Nanobody variants against the S1 motif domain of exoribonuclease 2

The target is the S1 motif domain of exoribonuclease 2 from Buchnera aphidicola subsp. Baizongia pistaciae.

Target sequence: KNSFNAEIIDVFRSGIRVRSLKNGANIFIPSSFLHNIRNELLCHQDQGIVYINDKKMYSVSDIIQVKLINIRTQTRNLIGKPV

Starting nanobody, numbered sequentially along the chain: QVQLVESGGGSVQAGGSLRLSCAASGNTSRVRSYGWFRQAPGKEREGVAALRIALGSTYYADSVKGRFTVSLDNAKNTVYLQMNSLKPEDTALYYCAASRLVQFYGPLKPEDVQYWGQGTQVTVSA

Co-folded model of the target and the binder:
Amino acid sequence: KNSFNAEIIDVFRSGIRVRSLKNGANIFIPSSFLHNIRNELLCHQDQGIVYINDKKMYSVSDIIQVKLINIRTQTRNLIGKPV
Amino acid sequence: QVQLVESGGGSVQAGGSLRLSCAASGNTSRVRSYGWFRQAPGKEREGVAALRIALGSTYYADSVKGRFTVSLDNAKNTVYLQMNSLKPEDTALYYCAASRLVQFYGPLKPEDVQYWGQGTQVTVSA
Repeated sequence: KNSFNAEIIDVFRSGIRVRSLKNGANIFIPSSFLHNIRNELLCHQDQGIVYINDKKMYSVSDIIQVKLINIRTQTRNLIGKPV
Repeated sequence: QVQLVESGGGSVQAGGSLRLSCAASGNTSRVRSYGWFRQAPGKEREGVAALRIALGSTYYADSVKGRFTVSLDNAKNTVYLQMNSLKPEDTALYYCAASRLVQFYGPLKPEDVQYWGQGTQVTVSA
């Protein structure tokens, strides 16, 4: 209802950038919204893969369902969270 | 580019069991979830089970919880639906589905399916 499908475009150490399949909007998902235990999470930028407990969980080109959380007014970035 | 072929359907008396198989072939490298749907005459296609590969989790419709089990054999690229304690209401054409969707809330929806099988008939007599 308040969620939508998005494609993972980039992996950064700080999180992932996704693009909404609904309207093309770019949305950032902070790494803390991918997993709540930092030492279990690895956002591998060069591989384009997010690992949780050494298991590949997300990669560039994967589709995930997300919801919007907030809009960062300073950068006008959309912030989202996996559902 | 992904072909899904179901098998294992047939006729059974109420209370019986059937195991459906779905062989996936072609380029499955981007398949991230599988599901089973069914459609009875005059009704809309409904999702009955889903499996999210990376998460290792499953979802079942309330009408089949405790009776149906979805599983995946990665070595064979084959998805199974074990159907126990079958009821006449389970009579339907059953479809295997494959999706690129890694993570989603609730059931796999038809609009999120990229590949469908042709279906296999399950008939449960009283």

All structures and binding outcomes here are computed predictions rather than measurements.

1. Q: In the starting nanobody, R30 (CDR1) grazes target S61, L101 (CDR3) rests against target I63 and I64, and Q114 (CDR3) makes no lasting contact. What do R30K, L101I and Q114D do together? A: The combination is computed to be strongly favorable and becomes the parent sequence. K30 forms a salt bridge with target D62, I101 keeps I63, and D114 stays free. The pose shifts, giving up CDR2 contacts while binder V102 and Q103 gain hydrogen bonds to target Q65. Better pairing with that strand may explain the gain, though no edit can be credited alone.

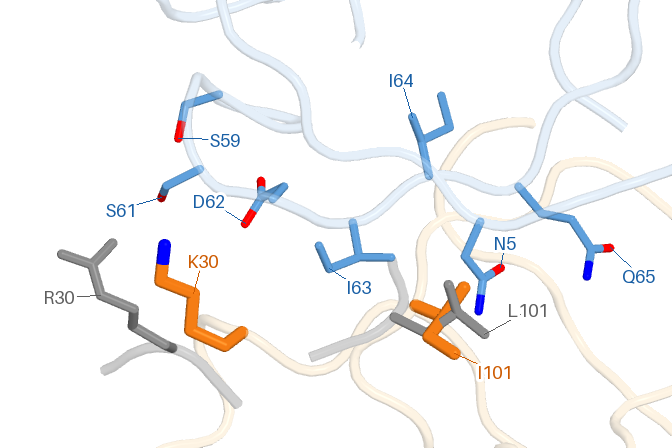
L101I and R30K near target D62, I63 and I64, with old side chains gray, new ones orange and target residues blue, as in all close-ups. These views use one predicted model apiece and draw its polar contacts as dashes; the text counts only contacts that most of the models share.

2. Q: Binder D112, in CDR3, only brushes target N5 and Q65. How does D112N fare? A: It is predicted to be beneficial and is carried forward. N112 hydrogen-bonds to both residues, although binder K30 loses its salt bridge and Q103 its bond to Q65. An amide can donate as well as accept hydrogen bonds, which probably suits these two neutral partners better than a carboxylate does.

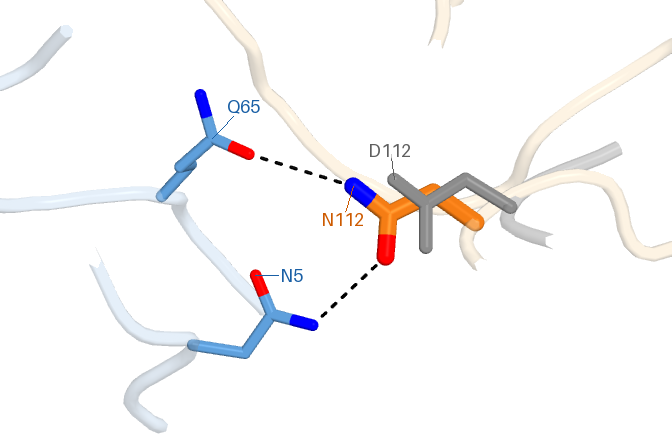
D112N beside target N5 and Q65.

3. Q: In CDR2, A54 lies against target M57 and L55 skims it, while P110 in CDR3 has no regular partner. What follows from A54V, L55Y and P110A? A: The set is predicted to be neutral, so the parent sequence stays. V54 reaches target M57 and Y58, and Y55 meets M57 and hydrogen-bonds to the backbone of target L34. The contacts do not explain why these additions bring no net gain.

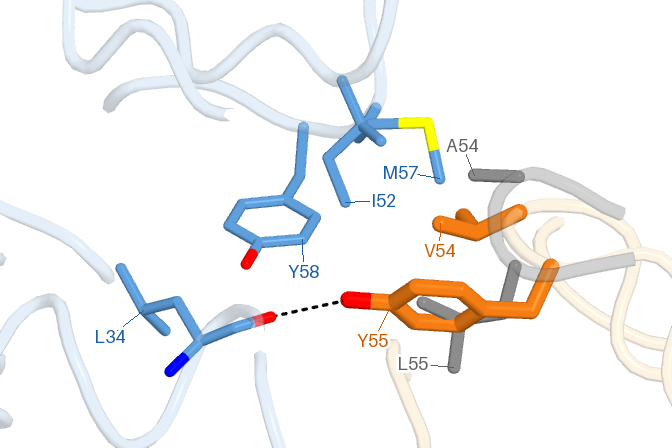
L55Y and A54V near target L34, M57 and Y58.

4. Q: Binder K109, in CDR3, hydrogen-bonds to target S3. What is the effect of K109S? A: This edit is computed to be strongly unfavorable and is dropped. S109 holds no target contact, and binder A54 leaves target M57. One lost hydrogen bond is a thin explanation for so large a change; the shape of the loop may also depend on this position.

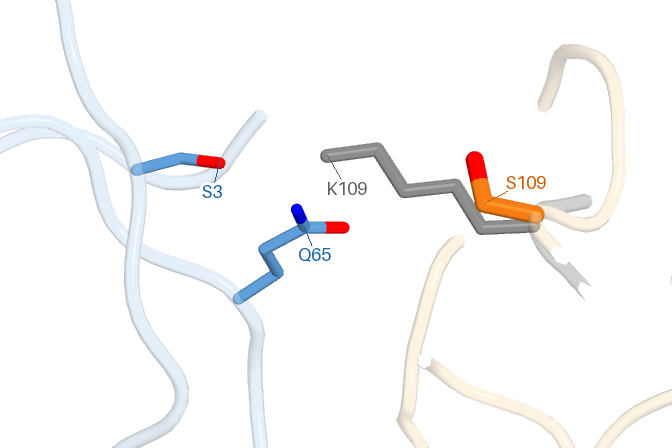
K109S with target S3 and Q65.

5. Q: In CDR3, V102 sits against target Y58 and I64 and pairs its backbone with I63 and Q65. Y105 contacts target V83 through side chain and backbone, and N112 bonds to N5 and Q65. What happens with V102P, Y105L and N112D? A: The variant is predicted to be severely deleterious, with no reliable placement on the target. Proline lacks the backbone NH used in strand pairing, and N112D reverses an earlier gain, so either could contribute, as could Y105L.

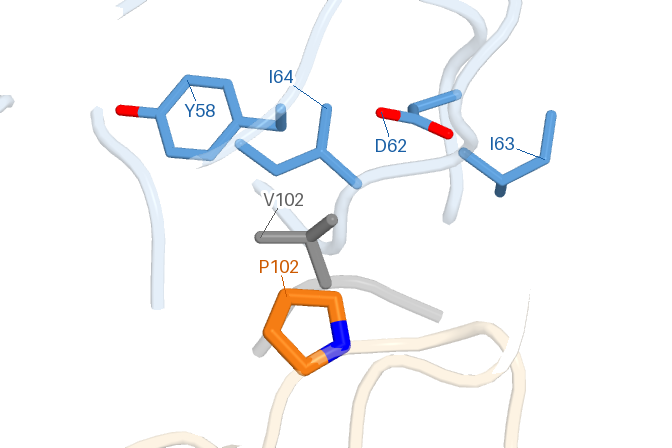
V102P, overlaid on the parent pose, with target Y58, D62, I63 and I64.

6. Q: Binder A54 touches target M57. F104, in CDR3, nestles among target L34, Y58, P82 and V83, and both it and Y105 make backbone bonds to V83. How do A54Y, F104Y and Y105R perform? A: Together they are computed to be highly unfavorable. The pose moves: Y54 contacts target K56, M57 and D62, Y104 turns to H35 and M57, and R105 lets go. Binder V102 also loses its backbone bond to Q65. The new contacts apparently cannot replace the nonpolar anchoring and backbone pairing.

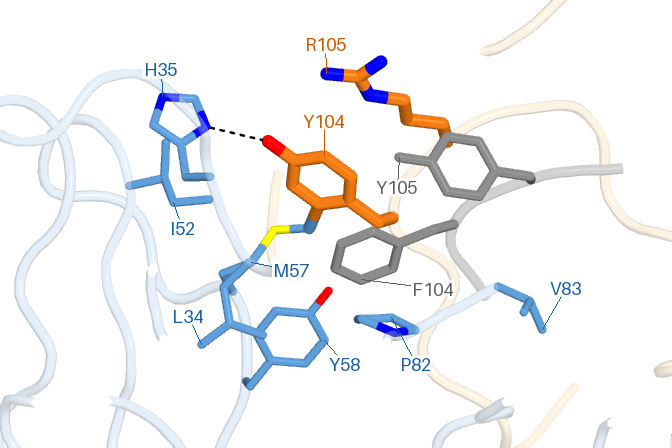
F104Y and Y105R with target L34, H35, M57, P82 and V83.

7. Q: Binder N112 hydrogen-bonds to target N5 and Q65. What does N112Y do? A: It is predicted to be strongly deleterious, and no dependable complex emerges. Tyrosine can hydrogen-bond too, but its hydroxyl sits at the end of a bulky ring and probably cannot reproduce the compact amide's geometry.

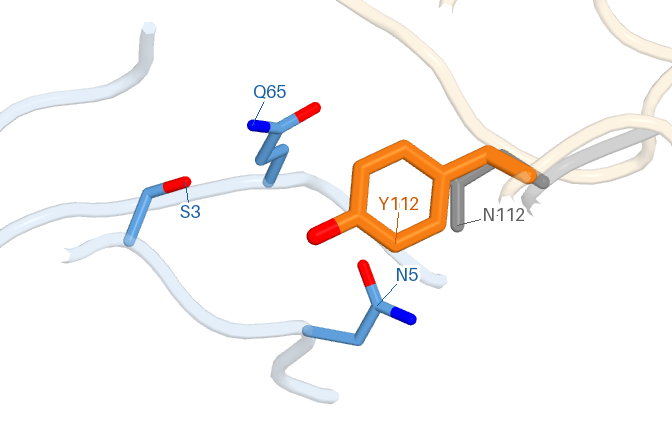
N112Y near target S3, N5 and Q65.

8. Q: The parent sequence still has N112 bonded to target N5 and Q65. What about N112F? A: This too is computed to be very unfavorable. F112 lies against both residues but cannot hydrogen-bond through its side chain. Binder K30 regains its salt bridge without rescuing the variant, which suggests that this spot needs polar pairing more than surface coverage.

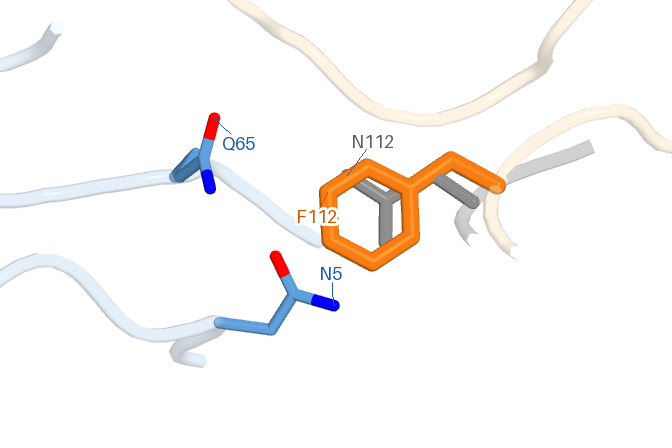
N112F beside target N5 and Q65.

9. Q: In CDR2, R52 has no persistent target contact and A54 touches target M57, while K109 in CDR3 bonds to target S3. What comes of R52M, A54V and K109P? A: The trio is predicted to be beneficial and becomes the parent sequence. V54 spans target M57 and Y58, M52 stays free, P109 grazes Q65, and binder K30 again pairs with D62. Fuller nonpolar contact or a stiffer CDR3 may help, but the edits are not separated, and A54V also appeared in neutral variant 3. The bond to S3 is evidently dispensable here.

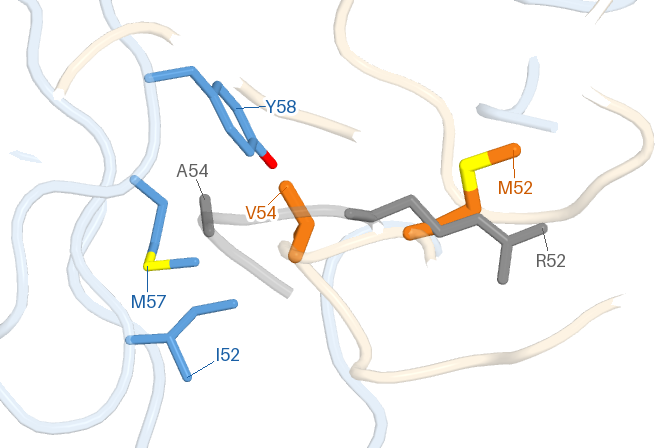
A54V and R52M near target I52, M57 and Y58.

10. Q: Binder R32, in CDR1, forms a salt bridge with target D62 and bonds to the M57 backbone. I53, in CDR2, brushes M57, and F104 contacts target L34, P82 and V83. How do R32K, I53K and F104V fare? A: They are computed to be strongly unfavorable. K32 keeps only the salt bridge, and K53 finds no partner. V104 retains P82 and the backbone bond to V83, but valine seems too small to cover the nonpolar patch out to L34.

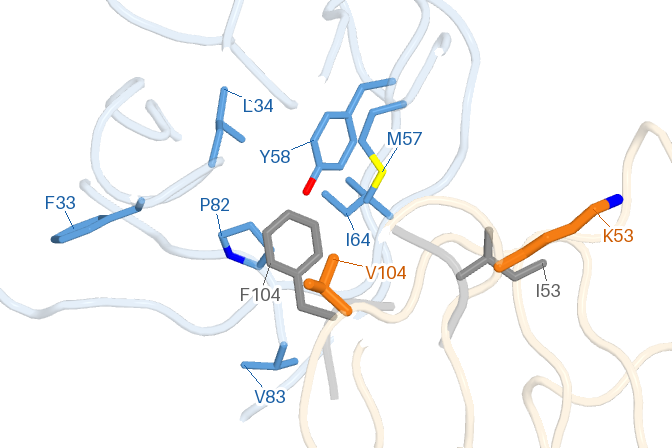
F104V and I53K with target L34, M57, P82 and V83.

11. Q: Binder V54 rests against target M57 and Y58, I101 against N5 and I63, and Y105 against V83. What is the result of V54L, I101F and Y105F? A: The result is predicted to be sharply deleterious, and the nanobody cannot be placed with confidence. Larger side chains at 54 and 101 might crowd the interface, or the Y105 hydroxyl might matter, but there are no contacts to settle this.

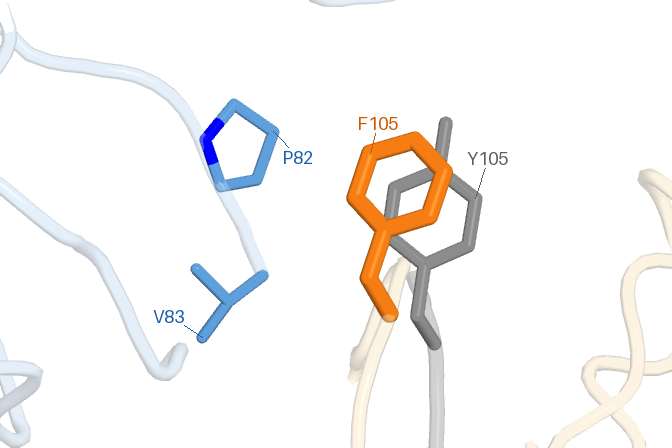
Y105F beside target P82 and V83.

12. Q: Binder S33 (CDR1) and M52 (CDR2) have no stable partners, while V102 contacts target Y58 and I64 and pairs with the I63 and Q65 backbone. What do S33N, M52L and V102I change? A: They are predicted to be neutral and are not kept. N33 and L52 remain free. I102 preserves valine's contacts and adds target D62, though a few contacts elsewhere lapse. Isoleucine probably fits because, like valine, it is nonpolar, beta-branched and suited to strands.

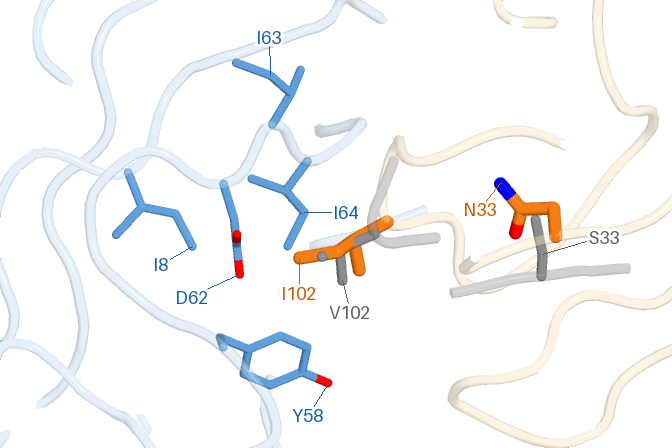
V102I and S33N near target Y58, D62, I63 and I64.

13. Q: Binder R32 engages target M57 and D62, Q103 in CDR3 lies along Q65, and Y105 touches V83. What happens with R32K, Q103M and Y105V? A: This variant is computed to be highly unfavorable and yields no credible binding mode. Lysine offers fewer hydrogen-bond donors than arginine, methionine removes an amide, and valine removes a ring. Any of these losses could be responsible.

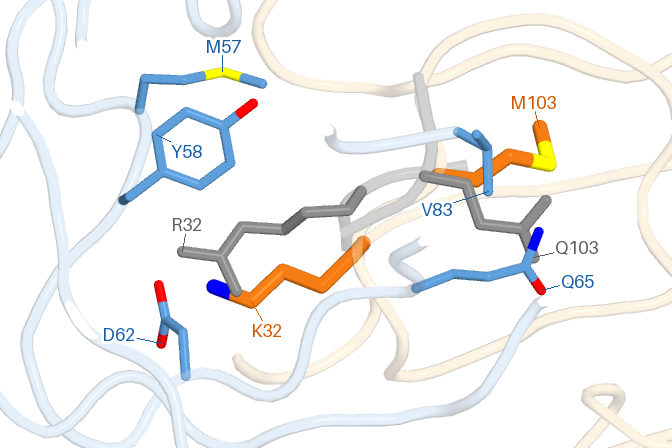
R32K and Q103M with target M57, D62 and Q65.

14. Q: Binder L55 now has no consistent contact, I101 touches target N5 and I63, and F104 covers L34, P82 and V83. How do L55Y, I101L and F104L turn out? A: They are predicted to be strongly deleterious, leaving the pose uncertain. L55Y was tolerated in variant 3 and L101 in the starting complex, so suspicion falls on losing the ring at 104, although that edit is not isolated.

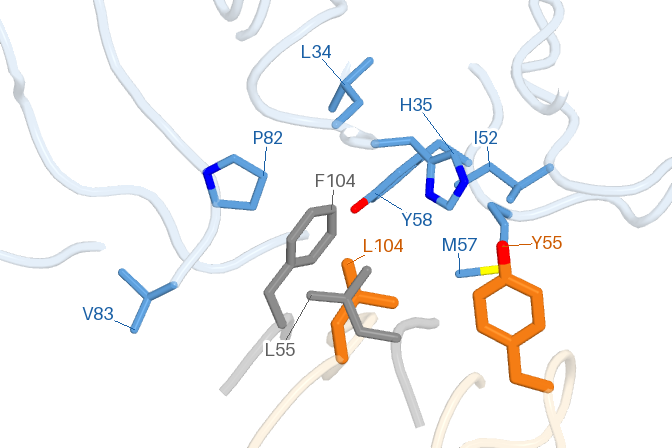
F104L and L55Y with target L34, M57, P82 and V83.

15. Q: Binder L55 is unengaged, V102 sits against target Y58 and I64 with its backbone paired, and Q103 contacts Q65. What do L55Y, V102S and Q103Y produce? A: The set is computed to be very unfavorable, with no trustworthy docked structure. Serine would give up nonpolar contact and favors strands less than valine does, and tyrosine at 103 may add awkward bulk.

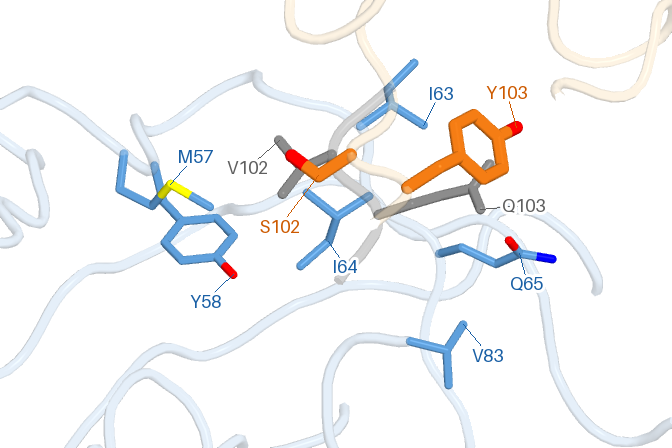
V102S and Q103Y near target Y58, I64 and Q65.

16. Q: Binder R32 bonds to target M57 and D62, V54 touches M57 and Y58, and F104 meets L34, P82 and V83. What is the effect of R32K, V54F and F104Y? A: The effect is predicted to be strongly deleterious. Y104 keeps phenylalanine's contacts and adds a hydrogen bond to the L34 backbone. However, K32 loses M57, F54 loses Y58, and binder K30 loses D62. These losses may outweigh the new bond, or the hydroxyl may sit poorly in a nonpolar patch.

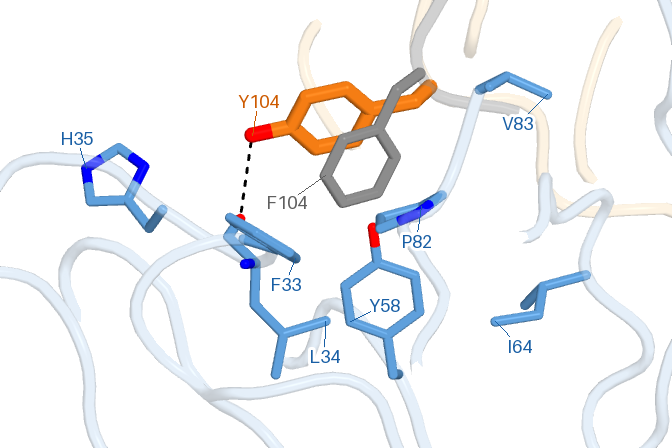
F104Y among target L34, P82 and V83.

17. Q: Binder V102 lies against target Y58 and I64, with backbone bonds to I63 and Q65. What does V102R do alone? A: It is computed to be severely unfavorable, and no convincing pose is found. Although acidic target D62 is nearby, a long, charged side chain probably cannot fit a nonpolar site beside the paired strands.

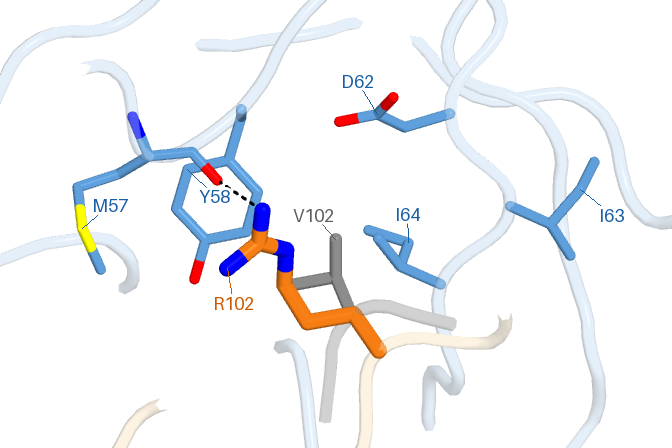
V102R with target Y58, D62, I63 and I64.

18. Q: Binder M52 has no settled contact, V54 touches target M57 and Y58, and P109 skims Q65. How do M52I, V54A and P109E fare? A: They are predicted to be strongly deleterious. Binder I52 stays free, A54 only grazes M57, and E109 forms a salt bridge with target K1. That bridge, at the chain's end, probably cannot offset thinner CDR2 contact or the loss of proline's rigidity.

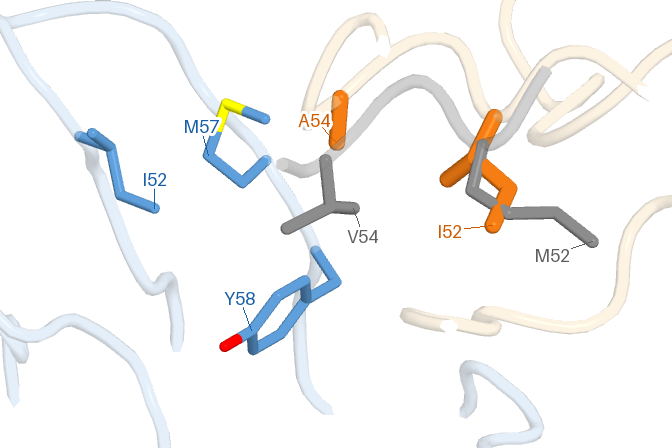
V54A and M52I near target I52, M57 and Y58.

The best design is variant 9, which carries R30K, R52M, A54V, L101I, K109P, D112N and Q114D. It is computed to be far more favorable than the start, with a confidently predicted interface.

Final sequence: QVQLVESGGGSVQAGGSLRLSCAASGNTSKVRSYGWFRQAPGKEREGVAALMIVLGSTYYADSVKGRFTVSLDNAKNTVYLQMNSLKPEDTALYYCAASRIVQFYGPLPPENVDYWGQGTQVTVSA

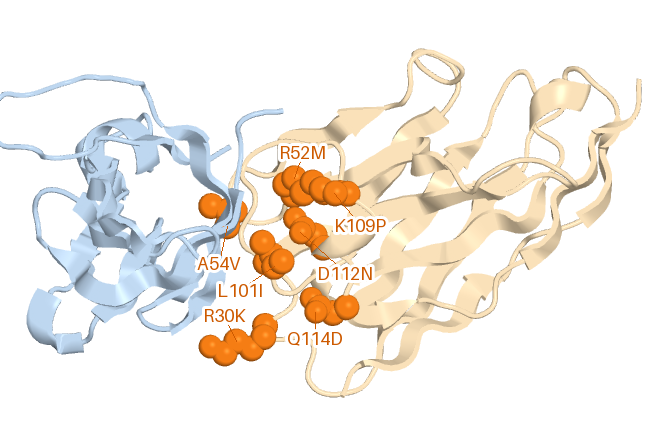
The final complex, with the target pale blue, the binder pale orange and the changed side chains as orange spheres.

The predictions favor a CDR3 that pairs its backbone with target I63, Q65 and V83. Binder position 102 wants valine or isoleucine against target Y58 and I64, and position 104 does best with phenylalanine across L34, P82 and V83. Position 112 wants a small, neutral amide for target N5 and Q65. Binder I101, Q103 and Y105 complete this surface, though they were only changed alongside other edits.

Around that core, the predictions favor binder K30 and R32 facing target D62, a modest nonpolar residue such as valine at 54 against M57 and Y58, and proline at 109 in the final context. The clearest things to avoid are arginine at 102, aromatic rings or aspartate at 112, and serine at 109. Proline or serine at 102 and any replacement of R32 or F104 also look risky, on the weaker evidence of combined edits.